Student: The target is a SnoaL-like domain-containing protein from Actinomycetes. Where on it is the site for this 92-residue minibinder?

Target sequence: MTQRVDLATVMDRLAIDDLITGYAAAVDDADWTGYRALFTPDGRADYRGSGGIEGPAAEVADWLAETLTLFPVRQHLIVNRRVLFREAGGYQESGDGADVRADYVNPMRFATGEDFICGGRYAFAALRTGDGWRLSSVVVEERWRRH

Starting binder: GLSAILKNSPLPLEFLLDYASAAFAKKADIRASKNLSKEEKRELLKEMIEELEEDKEELVEMAEERGEPEAVANTRAVFDKILKAVKEELAK

Structure prediction before any mutation:
């Protein structure tokens, strides 16, 4: 059976892919203004699965900015991205939503020169807004570390 | 103390990084608390600084006694960053 290509769906997938690539770039480049801009105004990040905090994206950005100074070289490789579009689930929102599951591997270099690597999974939630797609949540679950 | 827990193992960088992650999280929790007065937050941050300085001294001494110069450098680097952040929070 030939699968029909819907241009609007393709454009949404590309935009969501750009959002997640932008997430990795913002963290790796210490662009905390860009990090905040990726989220909806009430968006949240939950890093408790890797030993971090949970909260509004702006508060979590401040925590990341401090914690990640320990790793001046960072490389968030977010791969195996699986996008699942879902219908809006309530009367408060009529826009489209998407869940993204992904794997990650993060090579990093500690400030004194030692390499560090960890890996695990991300769960992203994204919402279509008047300004484009934005993250409403990010959840990390670290599965392994190696020094 | 921490030196007893680590007695029979090298001071791994992973331990220091987990320590730092938890310390930055504790600072963030104190900052965000709606149940603590400003003075209560300041007292907790002062207590945190004292604990951090004690832990730093203990871990540096342990690494020096073991002849582990990389562990000394890593411990100092990690604790100096944490202490700077907590002292800056206290100054607010």
């Amino acid at each position: 059976m030939t699968q029909r290509v819907d241009l609007a769906t393709v454009m949404d997938r590309l935009a969501i892919d750009d959002l997640i690539t932008g997430y990795a770039a913002a963290v790796d480049d210490a662009d905390w203004t860009g990090y905040r801009a990726l989220f909806t105004p009430d968006g949240r990040a939950d890093y408790r699965g890797s030993g971090g905090i949970e909260g509004p994206a702006a508060e979590v950005a401040d925590w990341l900015a401090e914690t990640l100074t320990l790793f001046p070289v960072r490389q968030h490789l977010i791969v195996n991205r699986r996008v699942l579009f879902r219908e809006a689930g309530g009367y408060q929102e009529s826009g489209d939503g998407a869940d993204v599951r992904a794997d990650y591997v993060n090579p990093m270099r500690f400030a004194t020169g030692e390499d560090f690597i960890c890996g695990g999974r991300y769960a992203f939630a994204a919402l279509r807004t008047g300004d484009g797609w934005r993250l409403s949540s990010v959840v990390v679950e670290e599965r392994w570390r190696r020094h | 103390g921490l030196s007893a827990i680590l007695k029979n193992s090298p001071l791994p960088l992973e331990f220091l990084l987990d320590y730092a992650s938890a310390a930055f999280a504790k600072k963030a929790d104190i900052r965000a608390s709606k149940n603590l007065s400003k003075e209560e937050k300041r007292e907790l941050l002062k207590e945190m600084i004292e604990e951090l300085e004690e832990d730093k001294e203990e871990l540096v001494e342990m690494a020096e006694e073991r002849g582990e110069p990389e562990a000394v450098a890593n411990t100092r680097a990690v604790f100096d960053k944490i202490l700077k952040a907590v002292k800056e929070e206290l100054a607010k």

Tutor: The site spans a helical stretch from E59 to L70, strand residues including F110, E114, F116 and R145, and nearby loops. Every structure and outcome here is computed, and none is confirmed by experiment. Each trial is compared with the template, the best design so far.

Student: What does L17V do in the binder's second helix?

Tutor: It is predicted to improve binding, and it enters the template. The starting binder cannot be placed reliably on the target, whereas V17 now rests against target F71. The smaller hydrophobic side chain may fit better, though there are no dependable earlier contacts to compare.

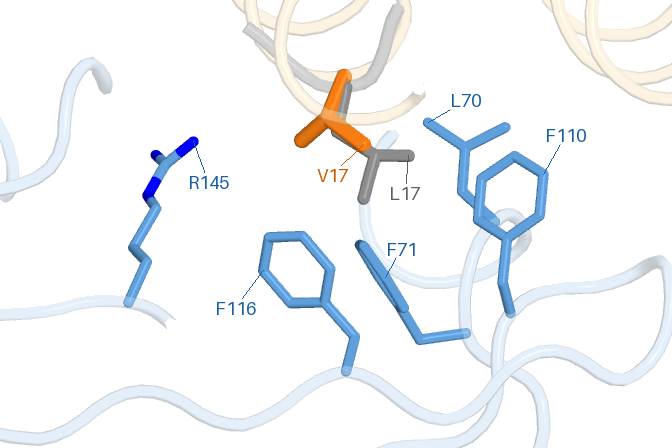
L17V near target L70, F71, F110, F116 and R145, with the old side chain gray, the new one orange and target residues blue. Each close-up shows one of several predicted models, with close polar atoms joined by dashes; some don't hold up in repeat predictions, and the text doesn't count them.

Student: And F24N, along the same helix?

Tutor: It is strongly disfavored by the calculation, so F24 stays. Its ring lies against target E66 and T67, and with asparagine the binder's placement becomes uncertain. A small polar group probably cannot replace that broad packing surface.

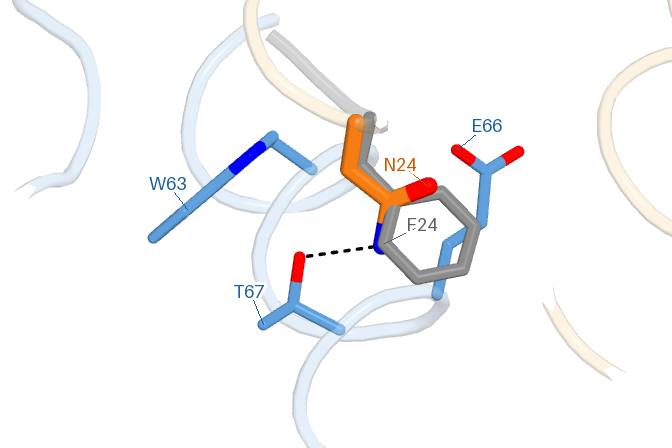
F24N beside target W63, E66 and T67.

Student: What about A28Q, one turn further on?

Tutor: This mutation is predicted to stabilize the complex and is kept. Alanine makes no consistent contact, but glutamine reaches across to hydrogen-bond with the backbone of target E59 and W63, and it also leans on W63. Its length and amide tip plausibly both help.

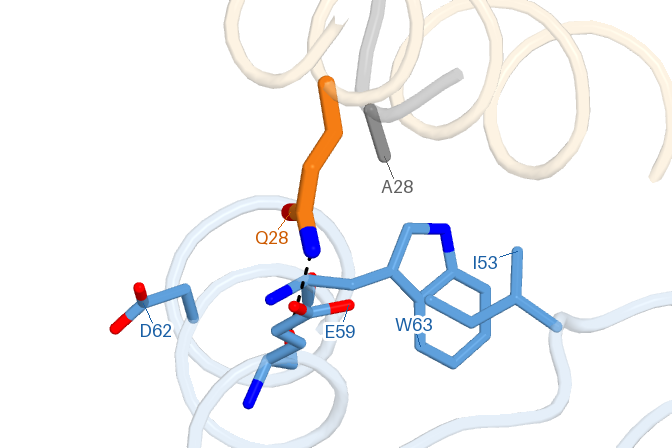
A28Q with target I53, E59, D62 and W63.

Student: How does A73K fare in the fourth helix?

Tutor: It is predicted to be neutral, and the template keeps A73. Alanine grazes target T112, while lysine packs against it and hydrogen-bonds to its backbone. The added contacts bring no evident gain.

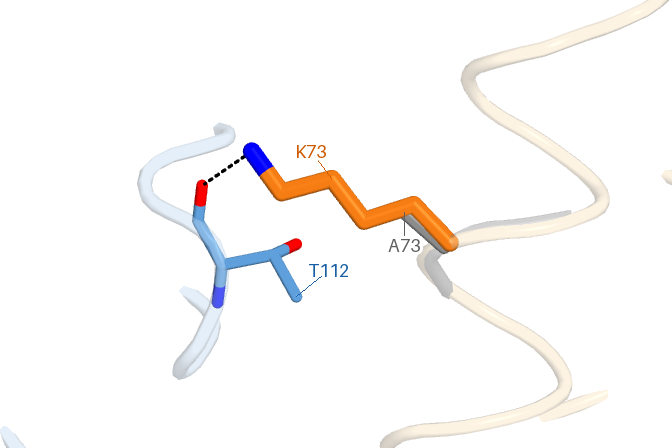
A73K next to target T112.

Student: And E70Q, in that same helix?

Tutor: It is computed to be favorable and is carried forward. Binder E70 puts a negative charge near target E114. Glutamine, similar in shape but uncharged, settles against E114, so relief of repulsion is the likely reason.

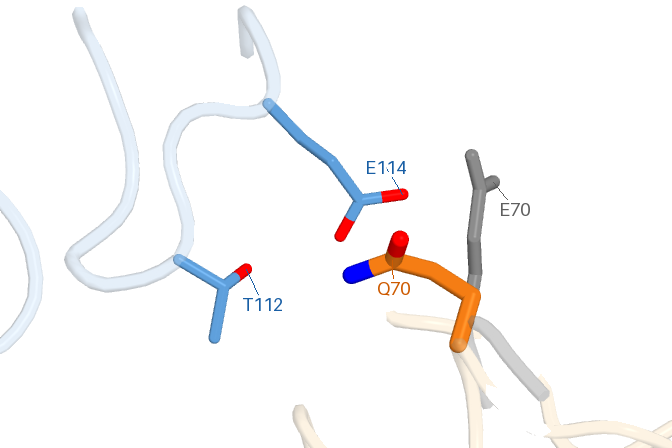
E70Q near target T112 and E114.

Student: What happens with L13D in the second helix?

Tutor: It is predicted to impair binding severely, so L13 remains. Leucine nestles against target F110, F116 and H147. Aspartate loses F116 and brings its charge close to target E114, probably a poor match for this aromatic, acidic patch. Elsewhere, binder V17 and N74 gain packing with target F110 and T112 respectively, while binder Q28 loses its hydrogen bond to W63.

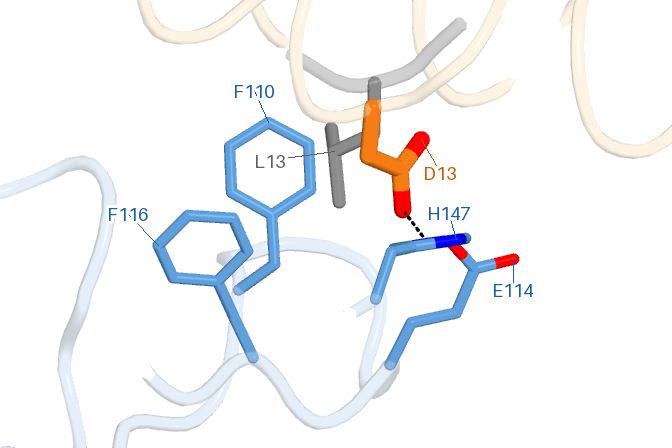
L13D among target F110, E114, F116 and H147.

Student: What about S21A/A32N, both in the second helix?

Tutor: The pair is favored by the calculation and joins the template. Position 21 hydrogen-bonds to target W63 through its backbone, so that bond survives the loss of the hydroxyl. N32 just brushes target E59, where alanine has no lasting contact. These small differences hardly explain the gain, and neither mutation can be credited alone.

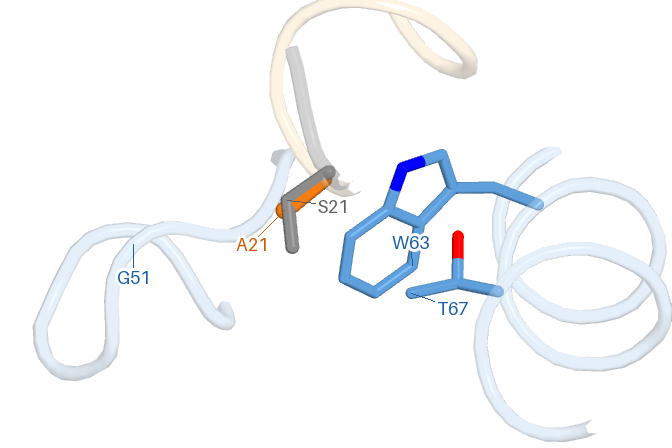
S21A with target G51, W63 and T67.

Student: How about A85L in the fourth helix?

Tutor: It is predicted to be deleterious and is dropped. Alanine only skims target E66, and leucine presses against it. A larger hydrophobic group may suit that charged neighbor poorly, but the contacts do not settle the cause.

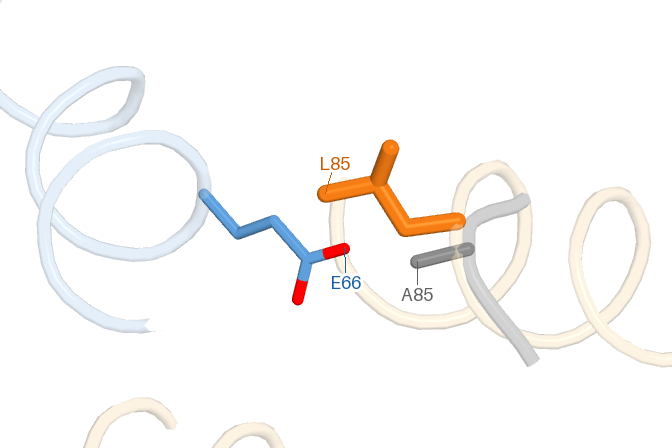
A85L beside target E66.

Student: What does A25N do, back in the second helix?

Tutor: It is predicted to destabilize the complex greatly, so A25 stays. Alanine lightly touches target I53 and W63. Asparagine packs against I53 and hydrogen-bonds to W63 and the backbone of target G51 and G52, and binder N32 gains a bond to target E59. However, binder A21 and Q28 both lose their hydrogen bonds to W63. The larger residue may be nudging the helix out of position.

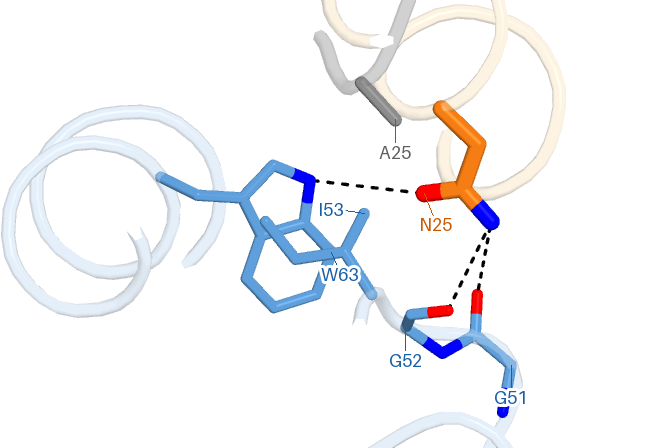
A25N near target G51, G52, I53 and W63.

Student: And N74T in the fourth helix?

Tutor: Predicted binding is about the same, and N74 is retained. Either residue lies against target F110 and hydrogen-bonds to T112 and E114. Binder E14, V17 and Q70 gain contacts with target R145, F110 and T112 respectively, while binder L13 loses F116, with no net benefit.

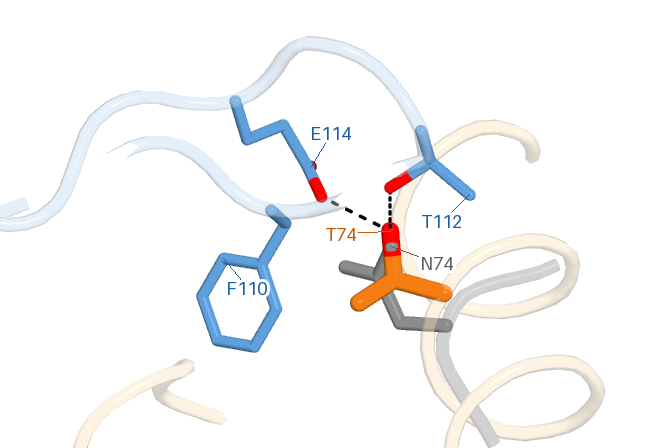
N74T with target F110, T112 and E114.

Student: What comes of E14K/A25G in the second helix?

Tutor: The combination is computed to be unfavorable and is set aside. Binder E14 rests against target R145 and H147, whereas lysine loses H147 and puts a positive charge beside R145. Glycine keeps alanine's faint contact with target I53 and W63. Repulsion is a plausible cause, although the trial does not separate the two mutations.

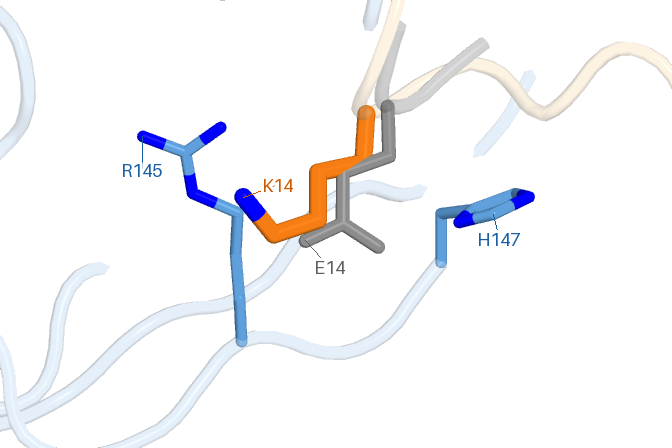
E14K beside target R145 and H147.

Student: What about A25G/A73K/A77V, across the second and fourth helices?

Tutor: Together they are predicted to be beneficial, and all three enter the template. G25 still only grazes target I53 and W63, while K73 and V77 pack against target T112, which both alanines scarcely reach. Fuller packing around T112 may help, but A73K alone is computed to be neutral on an earlier template, and neither of the others is isolated.

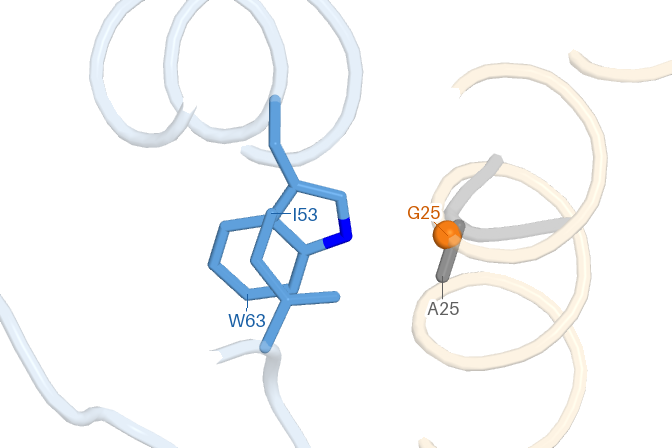
A25G near target I53 and W63.

Student: How does N35K fare, in a binder loop?

Tutor: The calculation is essentially indifferent, so the template stands. Neither residue makes a consistent contact with the target, which probably explains it.

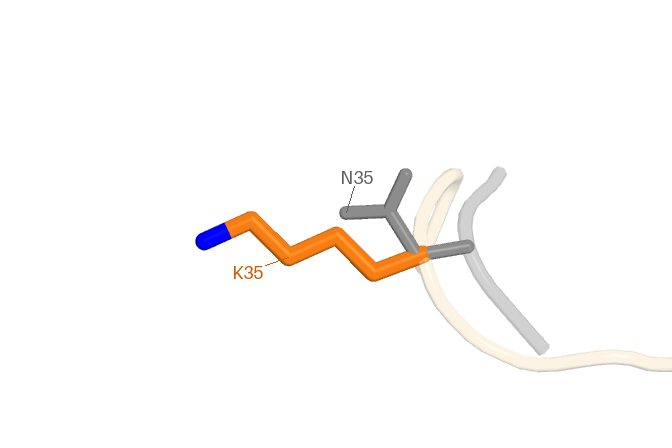
N35K, with no target residue close enough to draw.

Student: And R31K in the second helix?

Tutor: It is predicted to be neutral and is not adopted. Arginine hardly meets target D62, while lysine forms a salt bridge with it. Meanwhile binder Q28 loses its packing and hydrogen bond with target W63, so gain and loss may cancel.

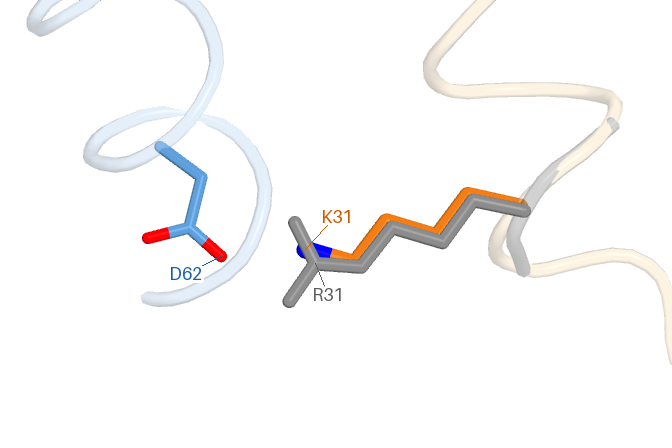
R31K next to target D62.

Student: What does E57K do in the third helix?

Tutor: It leaves predicted binding much as it is, and E57 stays. Neither side chain engages the target steadily, so the charge reversal seems to matter little.

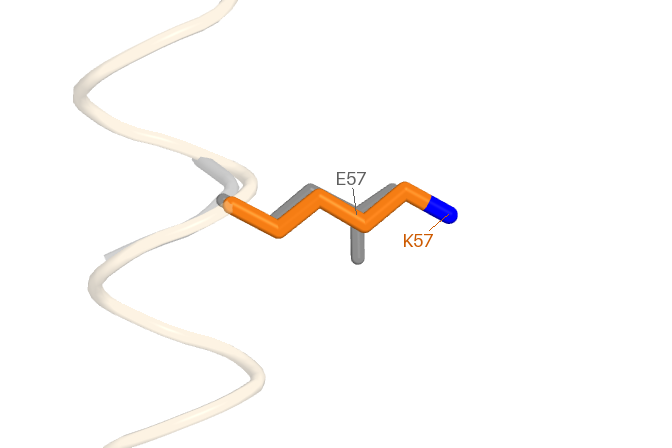
E57K, with no target residue within drawing range.

Student: And R31K/K87R, in the second and fourth helices?

Tutor: This pair is computed to make little difference and is not kept. K31 again forms the salt bridge with target D62 that arginine lacks, and binder Q28 again loses its hold on W63. Position 87 has no regular target partner with either residue.

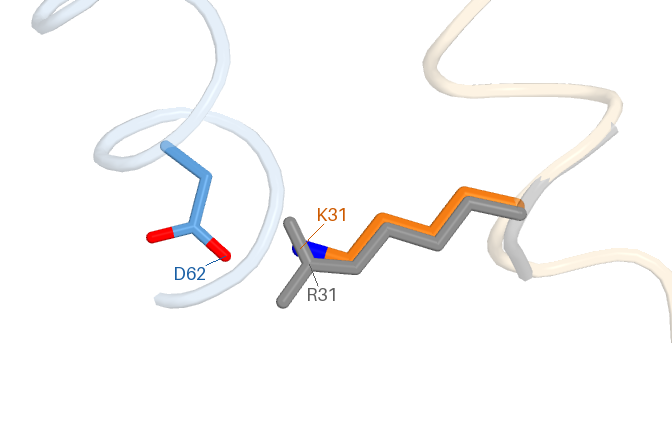
R31K from the paired trial, beside target D62.

Student: Which design is best overall?

Tutor: It is the template carrying L17V/S21A/A25G/A28Q/A32N/E70Q/A73K/A77V. It is predicted to bind far better than the start, and its interface is modelled with confidence.

Final binder: GLSAILKNSPLPLEFLVDYAAAAFGKKQDIRNSKNLSKEEKRELLKEMIEELEEDKEELVEMAEERGEPQAVKNTRVVFDKILKAVKEELAK

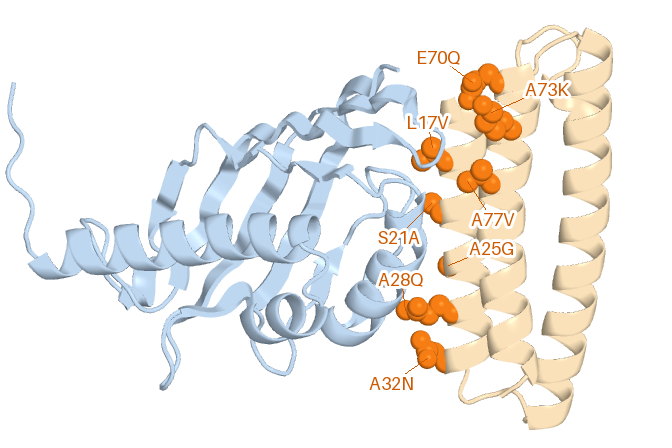
The final complex, with the target pale blue, the binder pale orange and side chains that differ from the start as orange spheres.

Student: So what does this target want from a binder?

Tutor: Along the binder's second helix, the predictions favor hydrophobic L13 and V17 against the patch formed by target F71, F110 and F116, aromatic F24 on target E66 and T67, and a glutamine at 28 that reaches the backbone of E59 and W63. Small residues at 21 and 25 appear to suit the space beside W63. Binder E14 lies against target R145, and binder D18 and K27 form salt bridges with target R145 and E66, though no trial tests those bridges.

On the fourth helix, they favor uncharged Q70 beside target E114, and accept asparagine or threonine at 74 for hydrogen bonds to T112 and E114. Binder K73 and V77 cover target T112, V78 meets F110, and K81 lies along T69 and L70.

They argue against negative charge near target E114, asparagine at binder position 24 or 25, leucine at 85 and, less certainly, positive charge beside target R145. New contacts bring no predicted gain in the trials where existing hydrogen bonds to target W63 are lost.